Target: anti-sigma factor antagonist from Dermacoccaceae

Target sequence: MKDCPGDATDLTPKGPPVTDLDITGTDEGDFTVVRLVGDVDVSAAARLRDGLGRLITAPDEKVLVDLTDVPFLDSTGLGVLVARLKQLRQGGGDLGLVVPSERLMRNLRITGLDRVFNVYGSVREAVSGK

Starting nanobody, numbered sequentially along the chain: EVQLVESGGGLVQPGRSLTLSCAASGFTISSDQLGWYRQAPGKQRELVAAIIFGLTYYADSVKGRFTISRDNAKNSIYLQMNSLRPEDTALYYCARVYFSGGDAGLVWGQGTQVTVSS

Predicted starting complex, target first:
């Protein structure tokens, strides 16, 4: 049991961070709610695409992507979401965003994507306030 | 250095057409988000048309009259403005979306003036 601070101690893990994007789905009213937890960047893009493909099973599905626990969302992540929006709208569905973060909401305004997506402050707002 | 240079503005009569051009340098426009904004005197700058990840957006006030297009070989975007109205009078800006550390920002051109008057 070695506890000497100042050596190459392992009080802080030294291995690569295990920070995978977590993607889960639930049904809420007419919506399939896809909850994301973690950063959505280039390293998470394939996982996001695959998770959306797994959780969205109909071309006319109404989807909410819940970004409540997404602290970082870059152009790569936004591009994946827009591609899925396009596919769903072609099939008669839609993809909305739940964005309680002012930082992410500012990014949507600057990119113009607040004009493209339906955007809500919470899942409850989207499901009940429609 | 990233630069956007607008051209093609001018004074035209109502009902006429203009084509605005925006030449980009310092980056390749193929996958970038680019748009046209306008600011009329005393009004806030507003998004008019954009190419957003391959989707085309138009403000309601210009739908059916304005068309945005992209020429990747010339690294440029265009705004074809038909059936111009006095309400379209504004300084028109080309803008590029960029991300720095997860924050979005805009790079602006200097603008080109469009004046629609009898």
């Amino acid at each position: 049991m070695k506890d000497c601070p100042g050596d190459a101690t392992d009080l802080t893990p030294k291995g690569p961070p295990v920070t995978d994007l977590d993607i889960t789905g639930t049904d809420e009213g007419d919506f399939t709610v896809v909850r994301l937890v973690g950063d959505v960047d280039v390293s998470a893009a394939a996982r996001l695409r695959d998770g959306l493909g797994r959780l969205i099973t109909a071309p006319d599905e109404k989807v909410l992507v819940d970004l409540t626990d997404v602290p970082f969302l870059d152009s790569t992540g936004l591009g994946v979401l827009v591609a899925r929006l396009k596919q769903l709208r072609q099939g008669g569905g839609d993809l909305g965003l739940v964005v309680p973060s002012e930082r992410l909401m500012r990014n949507l305004r600057i990119t113009g994507l607040d004009r493209v997506f339906n955007v809500y402050g919470s899942v409850r707002e989207a499901v009940s306030g429609k | 250095e990233v630069q956007l240079v607008e051209s093609g503005g001018g004074l035209v009569q109502p009902g006429r057409s203009l084509t605005l051009s925006c030449a980009a340098s310092g980056f390749t426009i193929s996958s970038d988000q680019l748009g046209w904004y306008r600011q009329a005197p005393g009004k806030q700058r507003e998004l008019v048309a954009a190419i957003i990840f391959g989707l085309t957006y138009y403000a309601d006030s210009v739908k059916g009259r304005f068309t945005i297009s992209r020429d990747n070989a010339k690294n440029s975007i265009y705004l074809q403005m038909n059936s111009l109205r006095p309400e379209d009078t504004a300084l028109y800006y080309c803008a590029r979306v960029y991300f720095s550390g997860g924050d979005a920002g805009l790079v602006w051109g200097q603008g080109t003036q469009v004046t629609v008057s009898s």

Every structure and every effect on binding described here comes from computation, not experiment.

## Candidate 1

Binder Y57 in CDR2 hydrogen-bonds to target R115, and binder D103 in CDR3 forms a salt bridge with target R103. What is the expected effect of Y57→D/D103→Y on binding?

Result: Expected to diminish binding, so the starting nanobody remains the working design. D57 gains a salt bridge with target R115, while Y103 merely rests against target R103. The new charge pair apparently cannot repay the lost interactions.

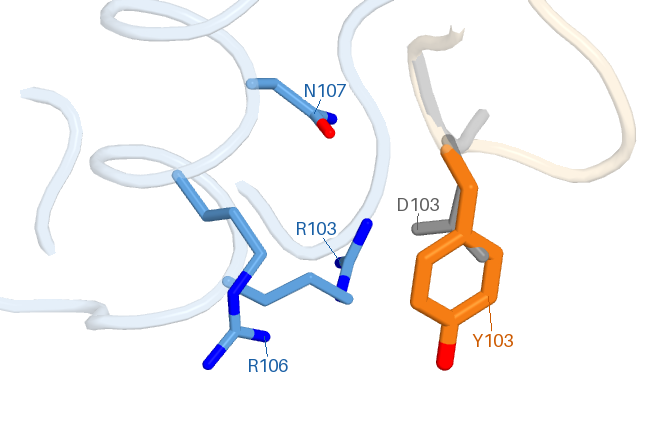
D103→Y, with the old side chain gray, the new one orange, and target R103, R106 and N107 blue. Dashes in these pictures mark polar contacts in a single prediction; a bond that most other predictions lack is treated as absent in the text.

## Candidate 2

Binder Q33 in CDR1 grazes target T111 and L113. Binder A104 contacts target N107 and I110, and its backbone hydrogen-bonds to target R106 and N107. Up, down or flat: binding after Q33→N/A104→P?

Result: Predicted to go sharply down, so neither mutation stays. N33 loses steady contact, and P104 touches only target N107, without those hydrogen bonds. Either mutation could be responsible.

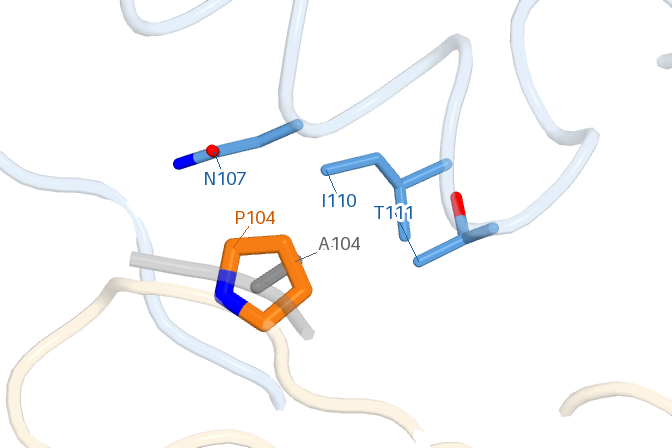
A104→P beside target N107, I110 and T111.

## Candidate 3

Binder V97 in CDR3 lies against target T111, which binder Q33 also brushes. How would you describe the impact of Q33→N/V97→I?

Result: Predicted to be negligible, and the working design stands. I97 still meets target T111, while N33 disengages. Contacts gained and lost elsewhere may cancel out.

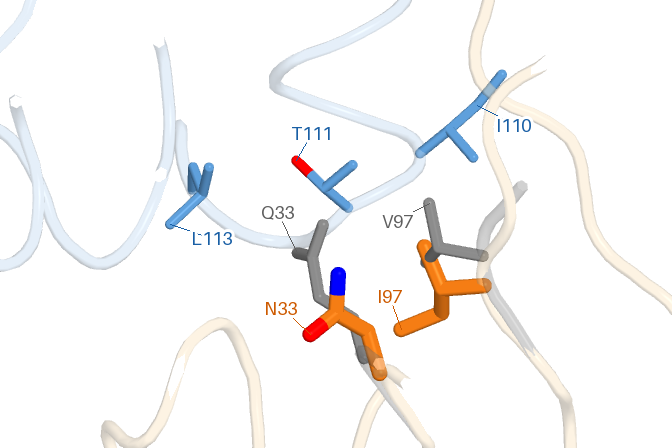
Q33→N/V97→I near target I110, T111 and L113.

## Candidate 4

Binder Q33 only skims target T111 and L113, as G54 in CDR2 does target K86. What should Q33→F/G54→N do to binding?

Result: Expected to weaken it, and both are dropped. F33 settles against target T111 and L113, but N54 has no stable partner, and binder F53 loses target L78 and V82. The added contact may come at the expense of existing hydrophobic packing.

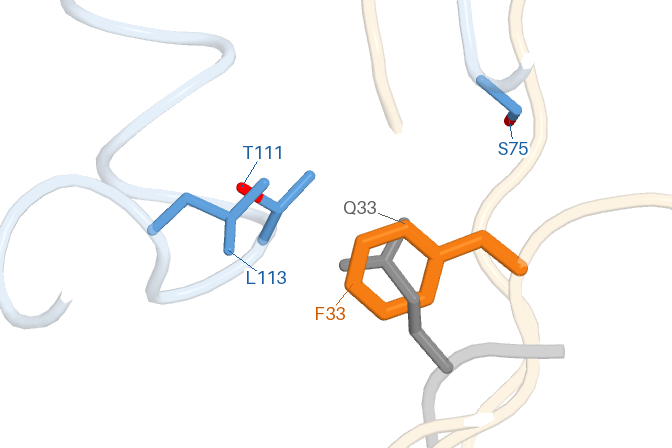
Q33→F with target S75, T111 and L113.

## Candidate 5

Binder I52 in CDR2 touches target G112 and L113, while F99 in CDR3 covers target D74, S75, L78 and T111. Does binding rise, fall or hold after I52→W/F99→E?

Result: Predicted to fall steeply, so the pair is discarded. The binder cannot be placed reliably, leaving no contacts to interpret. Tryptophan might crowd its site, and glutamate might be repelled by target D74.

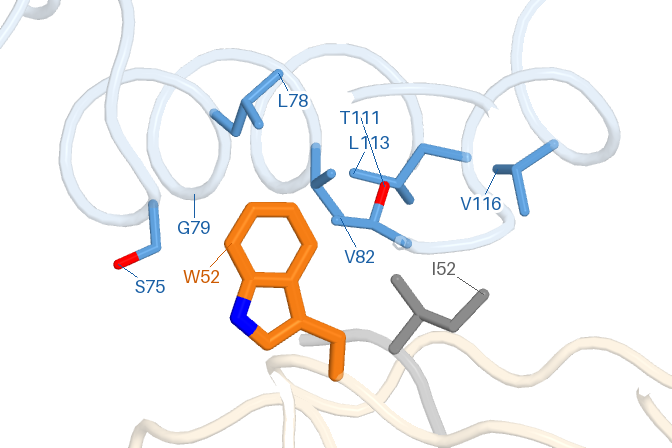
I52→W with target residues including V82, T111 and L113.

## Candidate 6

Binder D103 pairs with target R103, and binder A104 sits along target R106, N107 and I110. What impact would D103→Q/A104→M have?

Result: Strongly negative in the prediction, and neither is kept. M104 reaches target L78, N107 and T111, but Q103 makes only faint contact. Losing the salt bridge and backbone hydrogen bonds along CDR3 probably outweighs the added packing.

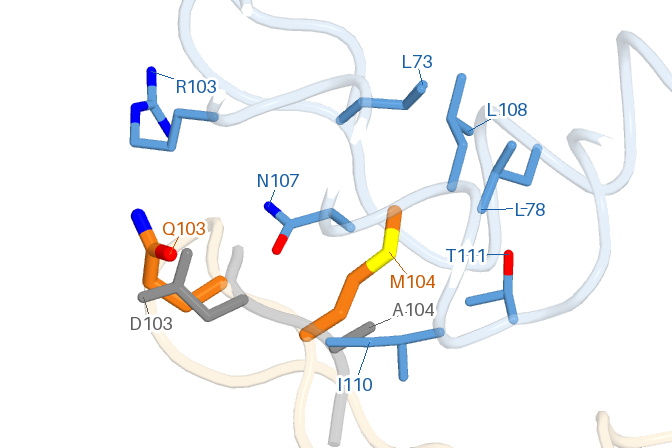
D103→Q/A104→M near target L78, R103, N107 and T111.

## Candidate 7

Binder F53 in CDR2 nestles among target S75, L78, G79, V82 and L113, and binder D103 bridges to target R103. What effect do you expect from F53→S/D103→E?

Result: Expected to diminish binding greatly, leaving the working design unchanged. S53 hydrogen-bonds to the backbone of target S75, and E103 moves the salt bridge to target R106. Serine seems too small and polar for this largely hydrophobic patch, though its effect is not isolated.

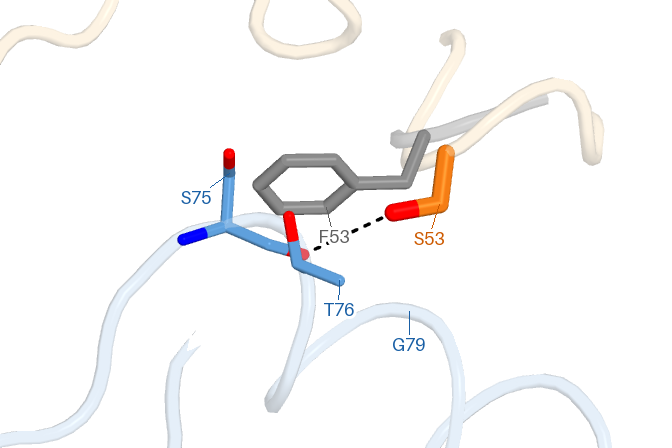
F53→S by target S75, T76 and G79, with the old binder overlaid on the new pose.

## Candidate 8

Binder F53 covers that same helical patch, while binder Y57 leans on and hydrogen-bonds to target R115. Up, down or flat after F53→L/Y57→R?

Result: Predicted binding is far down, and both are rejected. L53 retains only target L78 and V82. R57 touches target V116 and hydrogen-bonds to the backbone of target R115. Reduced coverage and neighboring positive charges are both plausible costs.

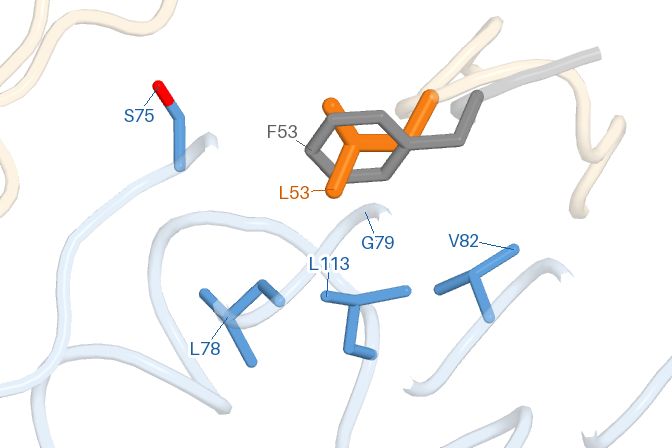
F53→L among target S75, L78, G79, V82 and L113.

## Candidate 9

Binder Y57 engages target R115, and binder F99 spans target D74, S75, L78 and T111. How would you rate the impact of Y57→A/F99→W?

Result: Predicted to be positive, and both enter the working design. W99 keeps those partners and adds target N107, while A57 trades target R115 for G112. Binder Y37 gains a hydrogen bond to the backbone of target I110. The broader ring may fill its site better, but the alanine could also contribute.

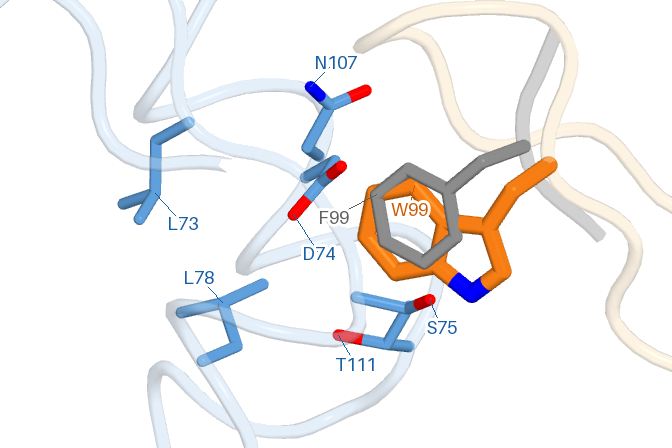
F99→W with target D74, S75, L78, N107 and T111.

## Candidate 10

Binder S31 in CDR1 has no lasting contact, while binder A104 touches target N107 and I110 and makes backbone hydrogen bonds to target R106 and N107. What is the expected effect of S31→G/A104→P?

Result: Expected to enhance binding, and both carry forward. G31 stays clear of the target. P104 gives up the hydrogen bonds but rests on target N107 and T111, and binder D103 gains a hydrogen bond to N107. Proline may stiffen the loop usefully here. It also appears in candidate 2, so the accompanying mutation or the background seems to matter.

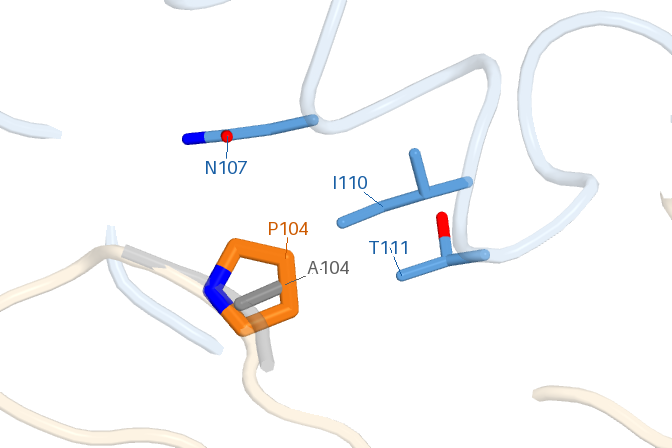
A104→P next to target N107, I110 and T111.

## Candidate 11

In CDR3, binder G105 has no steady partner and binder L106 just reaches target I110. Does binding go up, go down or stay flat after G105→K/L106→F?

Result: Up, by prediction, and both are adopted. F106 lies against target I110, while K105 remains unengaged. The aromatic ring plausibly offers isoleucine more nonpolar surface, although contacts also shift in CDR1 and CDR2.

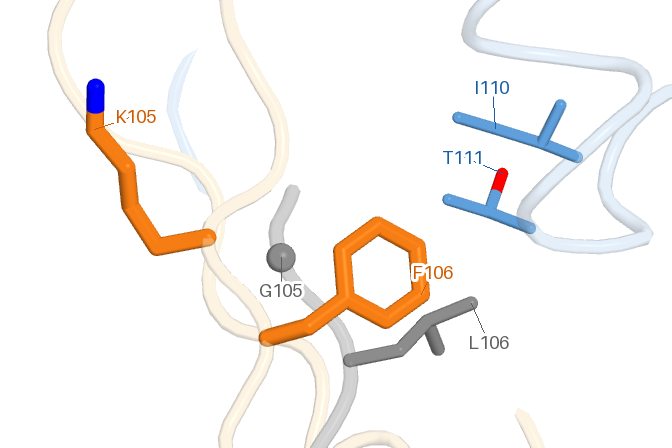
G105→K/L106→F with target I110 and T111.

## Candidate 12

Binder D32 in CDR1 makes no persistent contact, and binder V97 touches target T111. How would you describe the impact of D32→Q/V97→I?

Result: Positive, as modelled, and both join the working design. Q32 is also unengaged, and I97 only brushes target T111. Binder F53 regains target L113, but other contacts disappear, so the contacts offer no clear explanation.

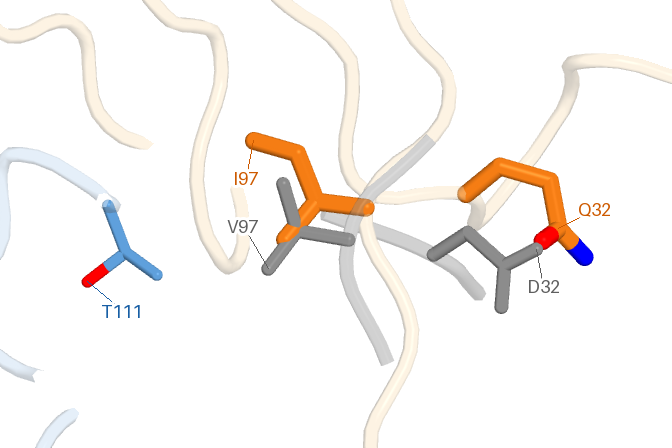
D32→Q/V97→I with target T111.

## Candidate 13

Binder F53 covers its hydrophobic patch and makes a backbone hydrogen bond to target K86. Nearby in CDR2, L55 contacts target V82, K86 and V116. What should F53→L/L55→W do to binding?

Result: Expected to weaken it greatly, so neither stays. W55 adds target L85, but L53 holds only target V82. As in candidates 7 and 8, removing the phenylalanine ring is a likely cost, though it is never tested alone.

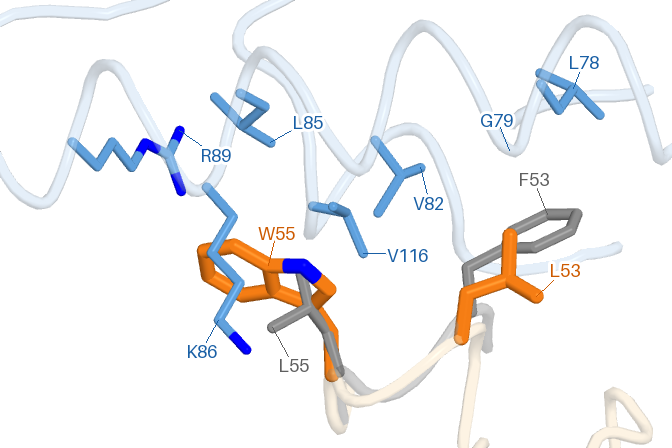
F53→L/L55→W near target V82, L85, K86 and V116.

## Candidate 14

In CDR3, binder G102 lightly touches target F72, L73 and N107, and binder P104 rests on target N107, I110 and T111. Up, down or flat after G102→Y/P104→S?

Result: Computed binding is sharply down, and the working design stands. Y102 reaches target V70, S101, R103 and L104, and both new residues hydrogen-bond to target N107. However, S104 lacks proline's contacts with target I110 and T111. Replacing glycine and proline may disturb the loop's shape more than the new bonds can offset.

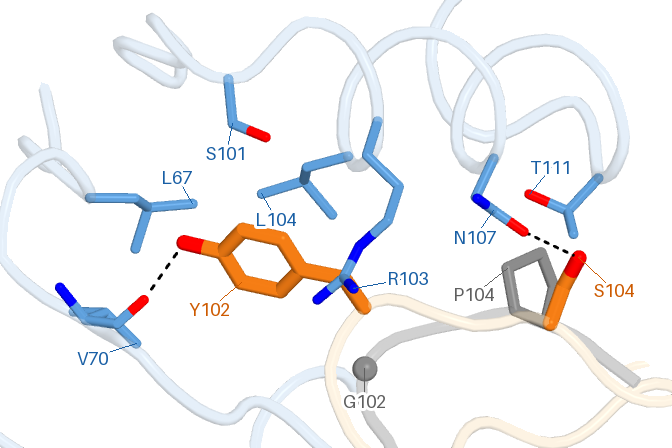
G102→Y/P104→S near target V70, R103, N107 and T111, with the old binder superimposed on the new pose.

## Candidate 15

Binder L55 meets target V82, K86 and V116, and binder F106 meets target I110. What impact would L55→W/F106→V have?

Result: Predicted to be strongly negative, and both are dropped. W55 adds target L85 and R89, but V106 loses contact, and binder F53 lets go of target K86 and L113. Valine is probably too short, and tryptophan may displace its CDR2 neighbors.

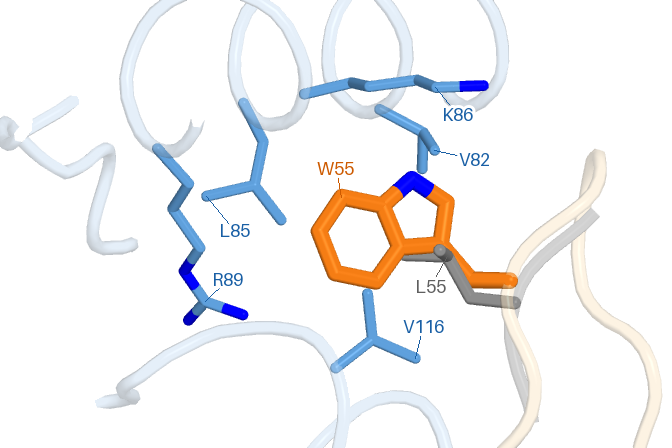
L55→W among target V82, L85, K86, R89 and V116.

## What this target wants

The best design is candidate 12, predicted to bind far better than the start, with a confidently modelled interface. It carries S31→G/D32→Q/Y57→A/V97→I/F99→W/A104→P/G105→K/L106→F.

Final sequence: EVQLVESGGGLVQPGRSLTLSCAASGFTISGQQLGWYRQAPGKQRELVAAIIFGLTAYADSVKGRFTISRDNAKNSIYLQMNSLRPEDTALYYCARIYWSGGDPKFVWGQGTQVTVSS

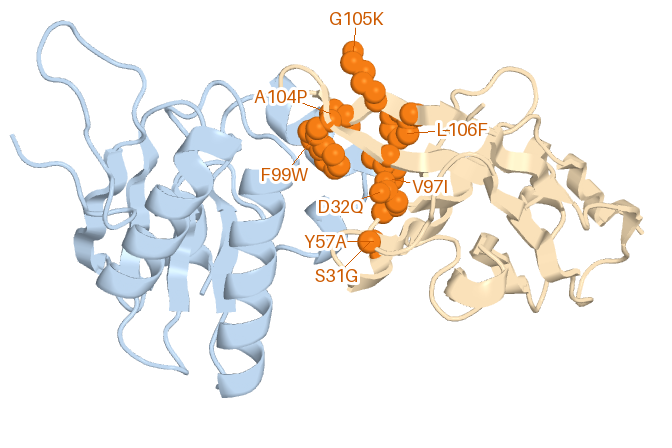
The final complex, with the target pale blue, the binder pale orange and the mutated side chains as orange spheres.

The predictions favor hydrophobic coverage of the target's helices. In CDR2, that means aromatic F53 over target L78, G79, V82 and L113, flanked by aliphatic I52 and L55, with a small alanine sufficient at 57. In CDR3, they favor broad W99 across target S75, L78 and T111, compact P104 against target N107, I110 and T111, and aromatic F106 on target I110.

Polar contacts complete the modelled interface: acidic binder residues D103 and D60 pair with target R103 and R115 respectively, and framework Y37 hydrogen-bonds to the backbone of target I110.

Because the mutations come in pairs, advice on single positions is inferred. The predictions disfavor designs that shrink binder residue 53 or 106, put tryptophan at 52 or 55, place an acid at 99, or replace D103. They generally favor preserving the existing packing over adding contacts at its expense.